# Nanobody design review: acylphosphatase

The target is an acylphosphatase from Planctomycetia.

Target sequence: MIRRDVIYRGRVQGVGFRWTTNHIAKNFDVNGTVENRTDGTVYLVVEGQLEEVDAFMLAIKGRMKNNIKDVSVTDSTSSGNFGDFRVNY

Starting nanobody (VHH), numbered sequentially along the chain: EVQLVESGGGLVQPGGSLRLSCAASGYIFSISSMGWYRQAPGKGREFVAAISRRGRTDYADSVKGRFTISRDNSKNTVYLQMNSLRAEDTAVYYCAAHEYGRVYTEYWGQGTQVTVSS

All structures here are computed, and every effect on binding reflects a prediction model's judgment of the interface rather than a measurement.

## The three CDR loops

Trial 1 gives the binder asparagine in place of Arg56 in CDR2 and isoleucine in place of Glu106 in CDR3. It comes out behind the starting design in the prediction. Neither design is placed reliably on the target, so contacts cannot explain the difference. The starting design remains the current lead.

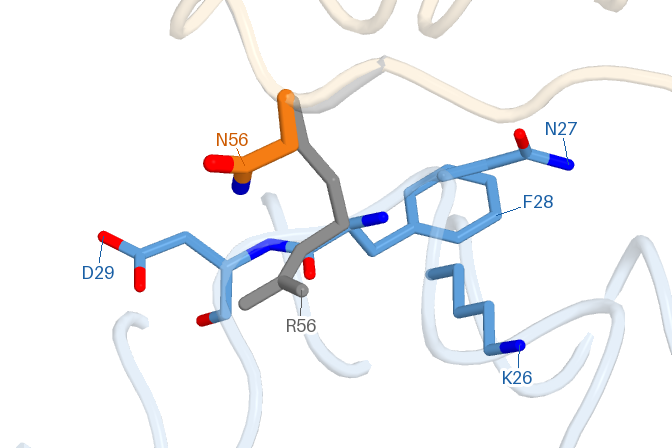
Asparagine in place of Arg56 near target Asn27, Phe28 and Asp29, with the old binder overlaid on the new pose (old side chain gray, new one orange, target residues blue). The close-ups each come from a single predicted structure, whose polar contacts are dashed; the text follows the consensus of the predictions, so the two can differ.

Trial 2 combines alanine in place of Ser33 in CDR1, alanine in place of Thr57 in CDR2 and leucine in place of His98 in CDR3. Predicted affinity rises sharply, and a credible pose emerges. Binder Ala33 rests against target Ala55, Leu98 lies against Asp54 and Leu58 on the same target helix, and Ala57 grazes target Asn27 and Phe28. Less polar side chains plausibly suit the helix's nonpolar patch, though no single substitution can take the credit. All three are carried forward.

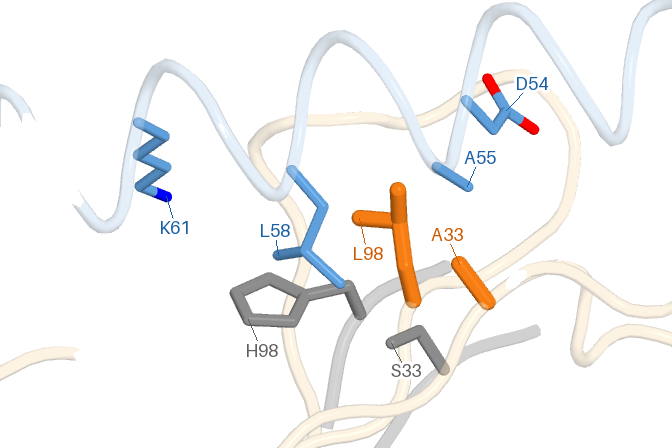
Leucine in place of His98 and alanine in place of Ser33, with target Asp54, Ala55, Leu58 and Lys61.

Trial 3 puts glycine in place of Asp58 in CDR2 and isoleucine in place of Tyr100 in CDR3. The design is predicted to bind far worse and has no dependable pose. In the current lead, binder Asp58 nestles against target Ile24, Phe28 and Ala59, hydrogen bonds to Asn27 and forms a salt bridge with Arg63. Binder Tyr100 lies against target Leu50 and Glu51, hydrogen bonding to the latter. Glycine has no side chain to take over the aspartate's role, a likely cost, but the isoleucine may also contribute.

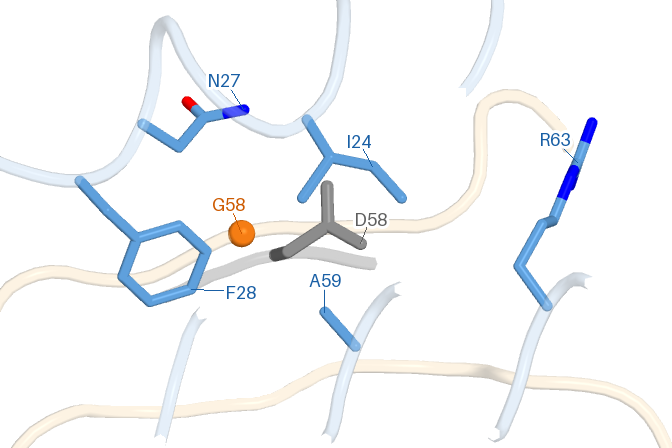
Glycine in place of Asp58, with target Ile24, Asn27, Phe28, Ala59 and Arg63.

## CDR2 and the surface around target Phe28

Trial 4 tests isoleucine in place of Arg56, and predicted affinity falls steeply. The binder's arginine leans on target Phe28 and forms a salt bridge with Glu52, whereas the variant cannot be positioned with confidence. Isoleucine could in principle meet an aromatic ring, but it offers nothing to a carboxylate, which suggests that this position needs a polar group.

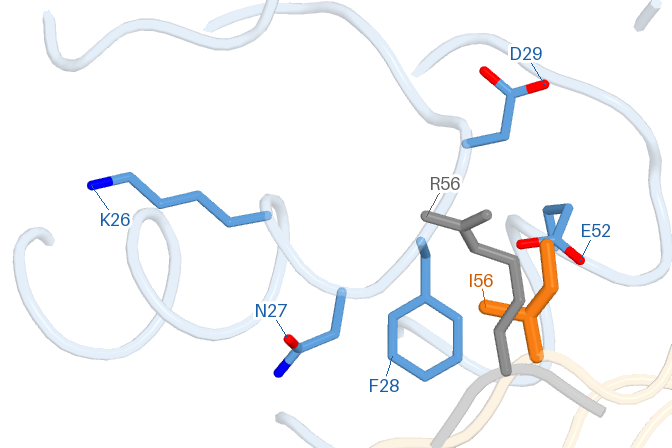
Isoleucine in place of Arg56, with target Phe28, Asp29 and Glu52.

With asparagine in place of Ser52, trial 5 comes out far behind in the prediction. Binder Ser52 sits against target Phe28 and hydrogen bonds to Glu52; after the substitution, the pose becomes uncertain. Asparagine can also donate hydrogen bonds, so the likely difficulty is its size or geometry in a space that suits a small hydroxyl.

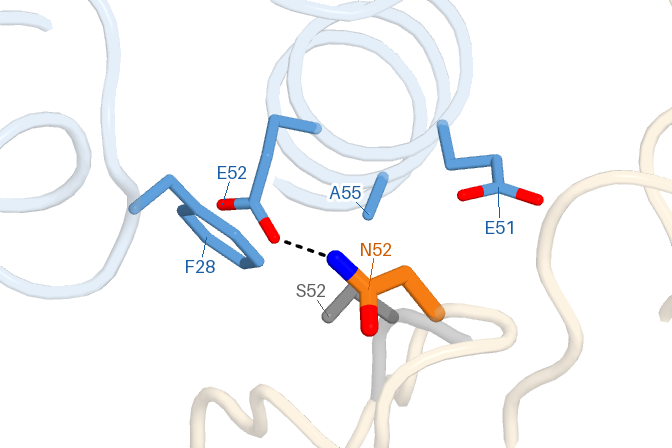
Asparagine in place of Ser52, with target Phe28, Glu51, Glu52 and Ala55.

Trial 6 introduces tryptophan in place of both Asp58 in CDR2 and Glu106 in CDR3. Predicted binding is much worse, and the binder shifts on the target. Trp58 gives up the aspartate's links to target Asn27 and Arg63, lying instead against Phe28, Glu51, Glu52 and Ala55 with a hydrogen bond to Glu52. Trp106 touches target Lys61 and Val71 but cannot keep the salt bridge to Lys61.

Binder framework Tyr37 gains hydrogen bonds to the target backbone at Leu58 and Ala59, while Ala33 leaves target Ala55 and framework Phe47 leaves target Gly62 and Arg63. The added bulk and lost charges appear to cost more than the new contacts return.

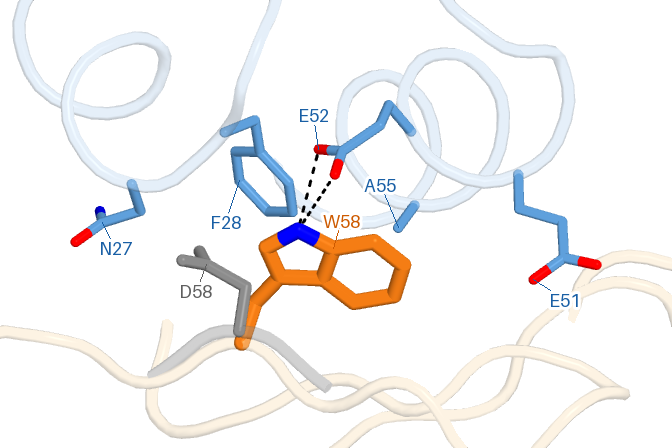
Tryptophan in place of Asp58, with target Phe28, Glu51, Glu52 and Ala55 and the old binder overlaid on the new pose.

## The acidic patch and the adjoining helix surface

In trial 7, histidine in place of Glu99 in CDR3 causes a large fall in predicted affinity. Binder Glu99 only brushes target Asp54, and the histidine variant has no trustworthy placement. So slight a contact does not explain the loss; the glutamate may help shape the loop.

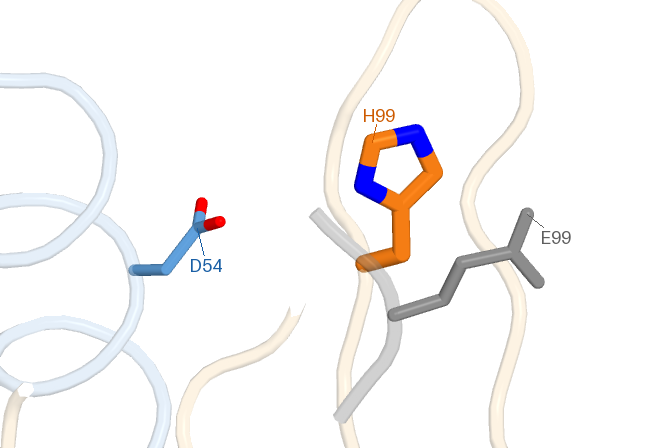
Histidine in place of Glu99, with target Asp54.

Trial 8 alters CDR2 with arginine in place of Ile51, lysine in place of Arg53 and serine in place of Arg54. It comes out far behind the current lead in the prediction. Binder position 51 still skims target Ala55, and 53 still meets target Glu51. At 54, a salt bridge to target Asp29 and packing against Glu52 give way to a hydrogen bond to Glu52.

Binder Asp61 also loses its salt bridge to target Arg63, although Tyr37 gains hydrogen bonds to the target backbone at Leu58 and Gly62, and Val103 reaches target Arg4. The lost charge pairs are a reasonable explanation, but the substitutions are not tested separately.

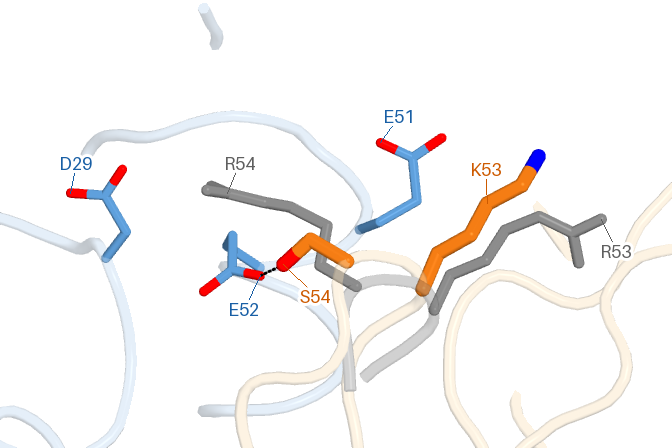
Serine in place of Arg54 and lysine in place of Arg53, with target Asp29, Glu51 and Glu52.

Trial 9, with isoleucine in place of Val103 in CDR3, leaves predicted affinity essentially unchanged. The valine touches target Met57, while isoleucine makes no consistent target contact, so that contact seems to contribute little. The current lead keeps valine.

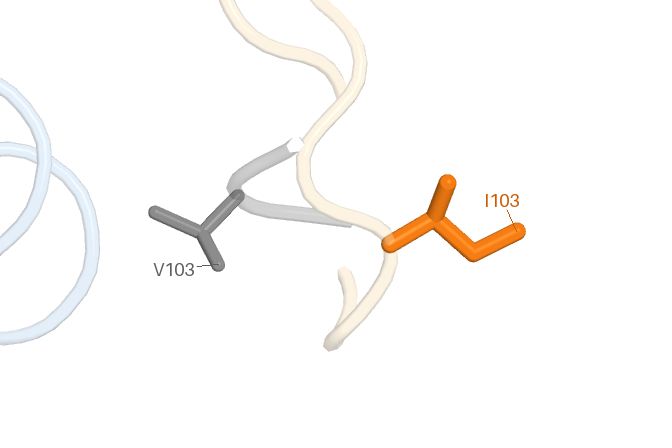
Isoleucine in place of Val103, with the old binder overlaid on the new pose and no target residue near enough to draw.

Trial 10 puts arginine in place of Gly101 in CDR3 and is predicted to bind much worse. The glycine's backbone hydrogen bonds to target Asp54. Arginine finds no lasting partner, and binder Ala50 loses contact with target Ala59. A positive charge might seem suited to this acidic area, but the loop probably depends on glycine's small size or backbone freedom to approach it.

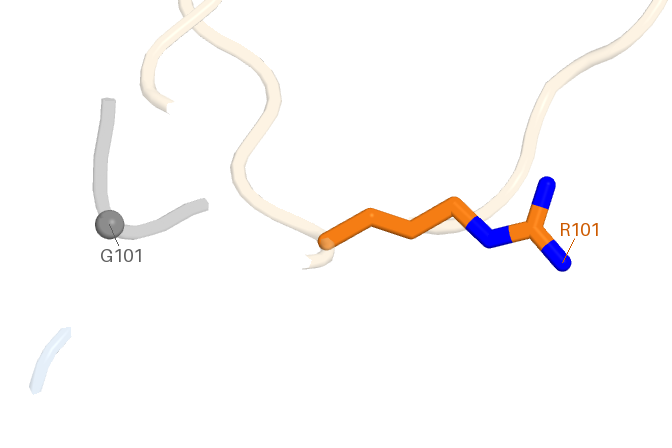
Arginine in place of Gly101, with the old binder overlaid on the new pose and no target residue within drawing range.

Trial 11 tests asparagine in place of Arg56 alone, and it comes out ahead in the prediction. Binder Asn56 keeps the contact with target Phe28, sits against Glu52 and exchanges the salt bridge for hydrogen bonds to Asp29 and Glu52. Taken with the isoleucine result, this suggests that hydrogen bond donation matters more here than positive charge. The same substitution was part of the losing pair in trial 1, but on a different background and alongside a second change. Asn56 now joins the current lead.

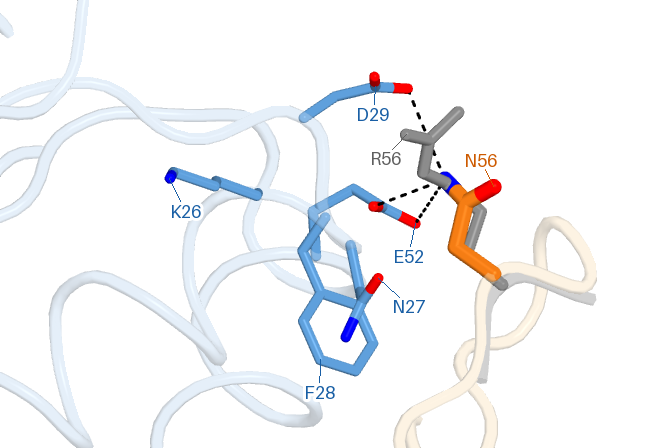
Asparagine in place of Arg56, with target Phe28, Asp29 and Glu52.

## CDR3 and the surface around target Met57 and Lys61

Trial 12 places histidine in place of Thr105, and predicted affinity rises. Neither residue holds a persistent contact with the target, so the contacts leave the gain unexplained, though an effect on loop conformation is possible. His105 is carried forward.

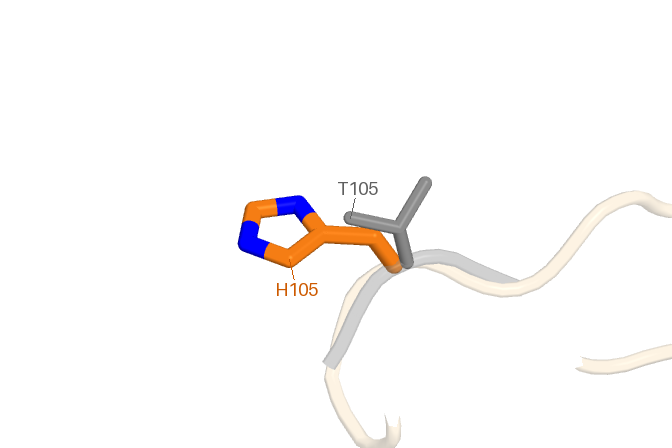
Histidine in place of Thr105, with no target residue close enough to show.

Trial 13 pairs leucine in place of Met34 in CDR1 with phenylalanine in place of Val103. The prediction puts it far behind the current lead. Binder position 34 grazes target Leu58 either way, while Phe103 keeps target Met57 and adds Lys61. Its neighbors rearrange: Tyr100 loses target Glu51, Gly101 loses its backbone hydrogen bond to target Asp54, and Tyr104 trades contact with target Lys61 for a hydrogen bond to the Val71 backbone. The large ring may displace CDR3, although a contribution from Leu34 cannot be excluded.

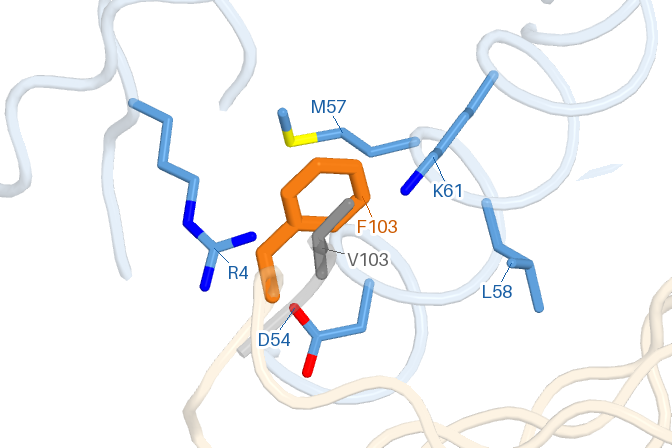
Phenylalanine in place of Val103, with target Asp54, Met57 and Lys61.

With proline in place of Val103, trial 14 comes out about level in the prediction. Proline preserves the contact with target Met57 and also reaches Arg4. The loop seems to accommodate the compact ring without clear benefit, and the current lead is unchanged.

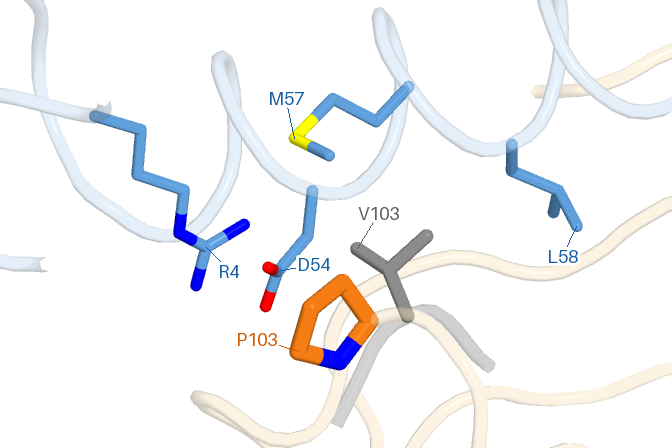
Proline in place of Val103, with target Arg4, Asp54, Met57 and Leu58.

Trial 15 tests isoleucine in place of Glu106 and is predicted to bind worse. Isoleucine still touches target Lys61, but the salt bridge is gone. Binder Leu98 also loses target Leu58, and Tyr100 loses target Glu51. The charge pair may therefore both attract the target and help seat the rest of CDR3.

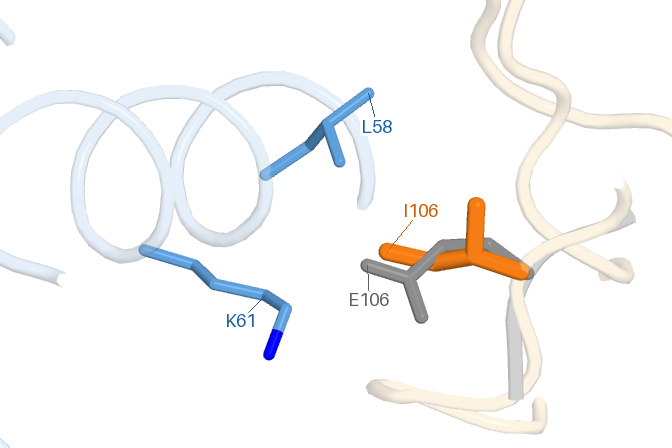
Isoleucine in place of Glu106, with target Leu58 and Lys61.

Trial 16 combines lysine in place of Tyr100 with proline in place of Val103. This design is predicted to bind better. Binder Lys100 retains the tyrosine's contact with target Leu50 but not with Glu51, and Pro103 meets target Arg4 and Val73 as well as Met57. Since proline alone was neutral, the gain points to lysine or to the pairing. A positive charge may suit the acidic surroundings, but no salt bridge appears in the model. Both substitutions enter the current lead.

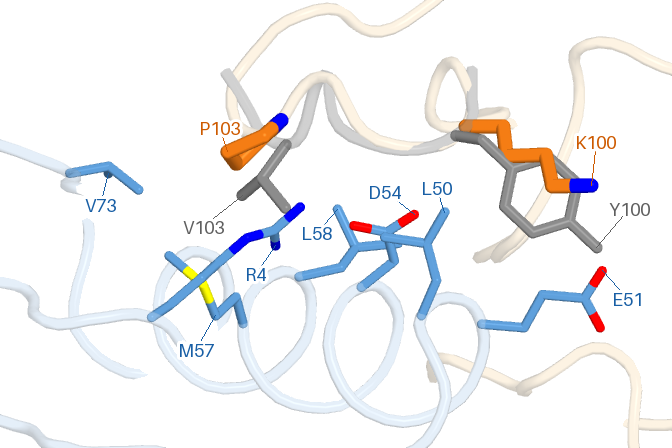
Proline in place of Val103 and lysine in place of Tyr100, with target Arg4, Leu50, Glu51, Met57 and Val73.

## CDR2 beside target Asn27 and Arg63

Trial 17 puts asparagine in place of Asp58, and predicted affinity holds about steady. Binder Asn58 keeps the contacts with target Ile24, Phe28 and Ala59 and the hydrogen bond to Asn27, while the salt bridge to Arg63 becomes a hydrogen bond. Size and hydrogen bonding thus seem more important than charge, consistent with the losses in the designs carrying glycine or tryptophan here. The current lead retains Asp58.

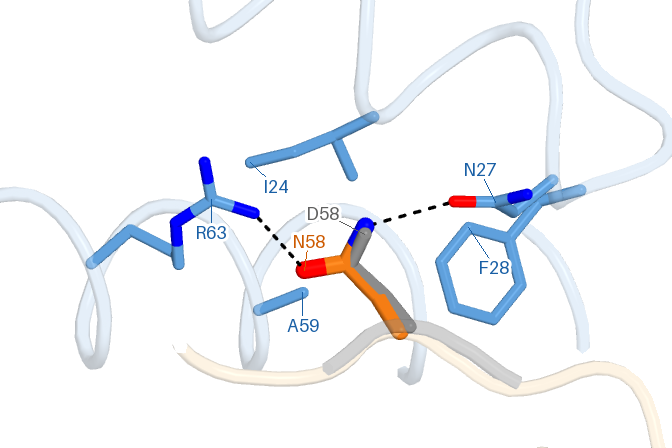
Asparagine in place of Asp58, with target Ile24, Asn27, Phe28, Ala59 and Arg63.

## The interface as a whole

The best design overall comes from trial 16 and is predicted to bind far better than the start, with a confidently modelled interface. It carries the substituted residues Ala33, Asn56, Ala57, Leu98, Lys100, Pro103 and His105.

Final sequence: EVQLVESGGGLVQPGGSLRLSCAASGYIFSISAMGWYRQAPGKGREFVAAISRRGNADYADSVKGRFTISRDNSKNTVYLQMNSLRAEDTAVYYCAALEKGRPYHEYWGQGTQVTVSS

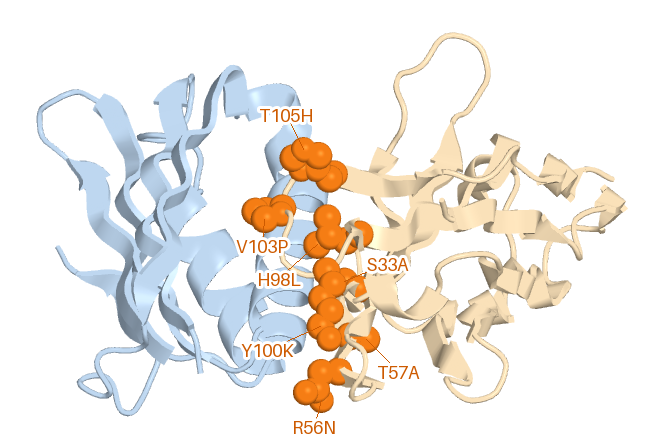
The whole final complex, with the target pale blue, the binder pale orange and side chains that differ from the start as orange spheres.

The predictions favor a binder with a nonpolar center and a polar rim. Binder Ala33, Ala50 and Leu98 cover the target helix around Ala55, Leu58 and Ala59, and framework Phe47 extends that cover to target Gly62 and Arg63. The evidence for Ala33 and Leu98 comes jointly with Ala57.

In CDR2, the predictions favor compact hydrogen bonding side chains: serine at 52 for target Glu52, asparagine at 56 for target Asp29 and Glu52, and aspartate or asparagine at 58 for target Asn27 and Arg63. All of these also lie against target Phe28. The salt bridges from binder Arg54 to target Asp29 and from binder Asp61 to target Arg63 look worth keeping, though neither is tested alone.

In CDR3, they favor glycine at 101 for its backbone bond to target Asp54 and glutamate at 106 opposite target Lys61. Position 103 accepts valine, isoleucine or proline, with proline alongside Lys100 faring best. Binder Glu99 and His105 are preferred for reasons the contacts do not reveal.

The predictions argue against nonpolar replacements at 56 or 106, larger residues at 52 or 101, and histidine at 99. Glycine or tryptophan at 58 and phenylalanine at 103 also warrant caution, although each appears only in combination with another substitution.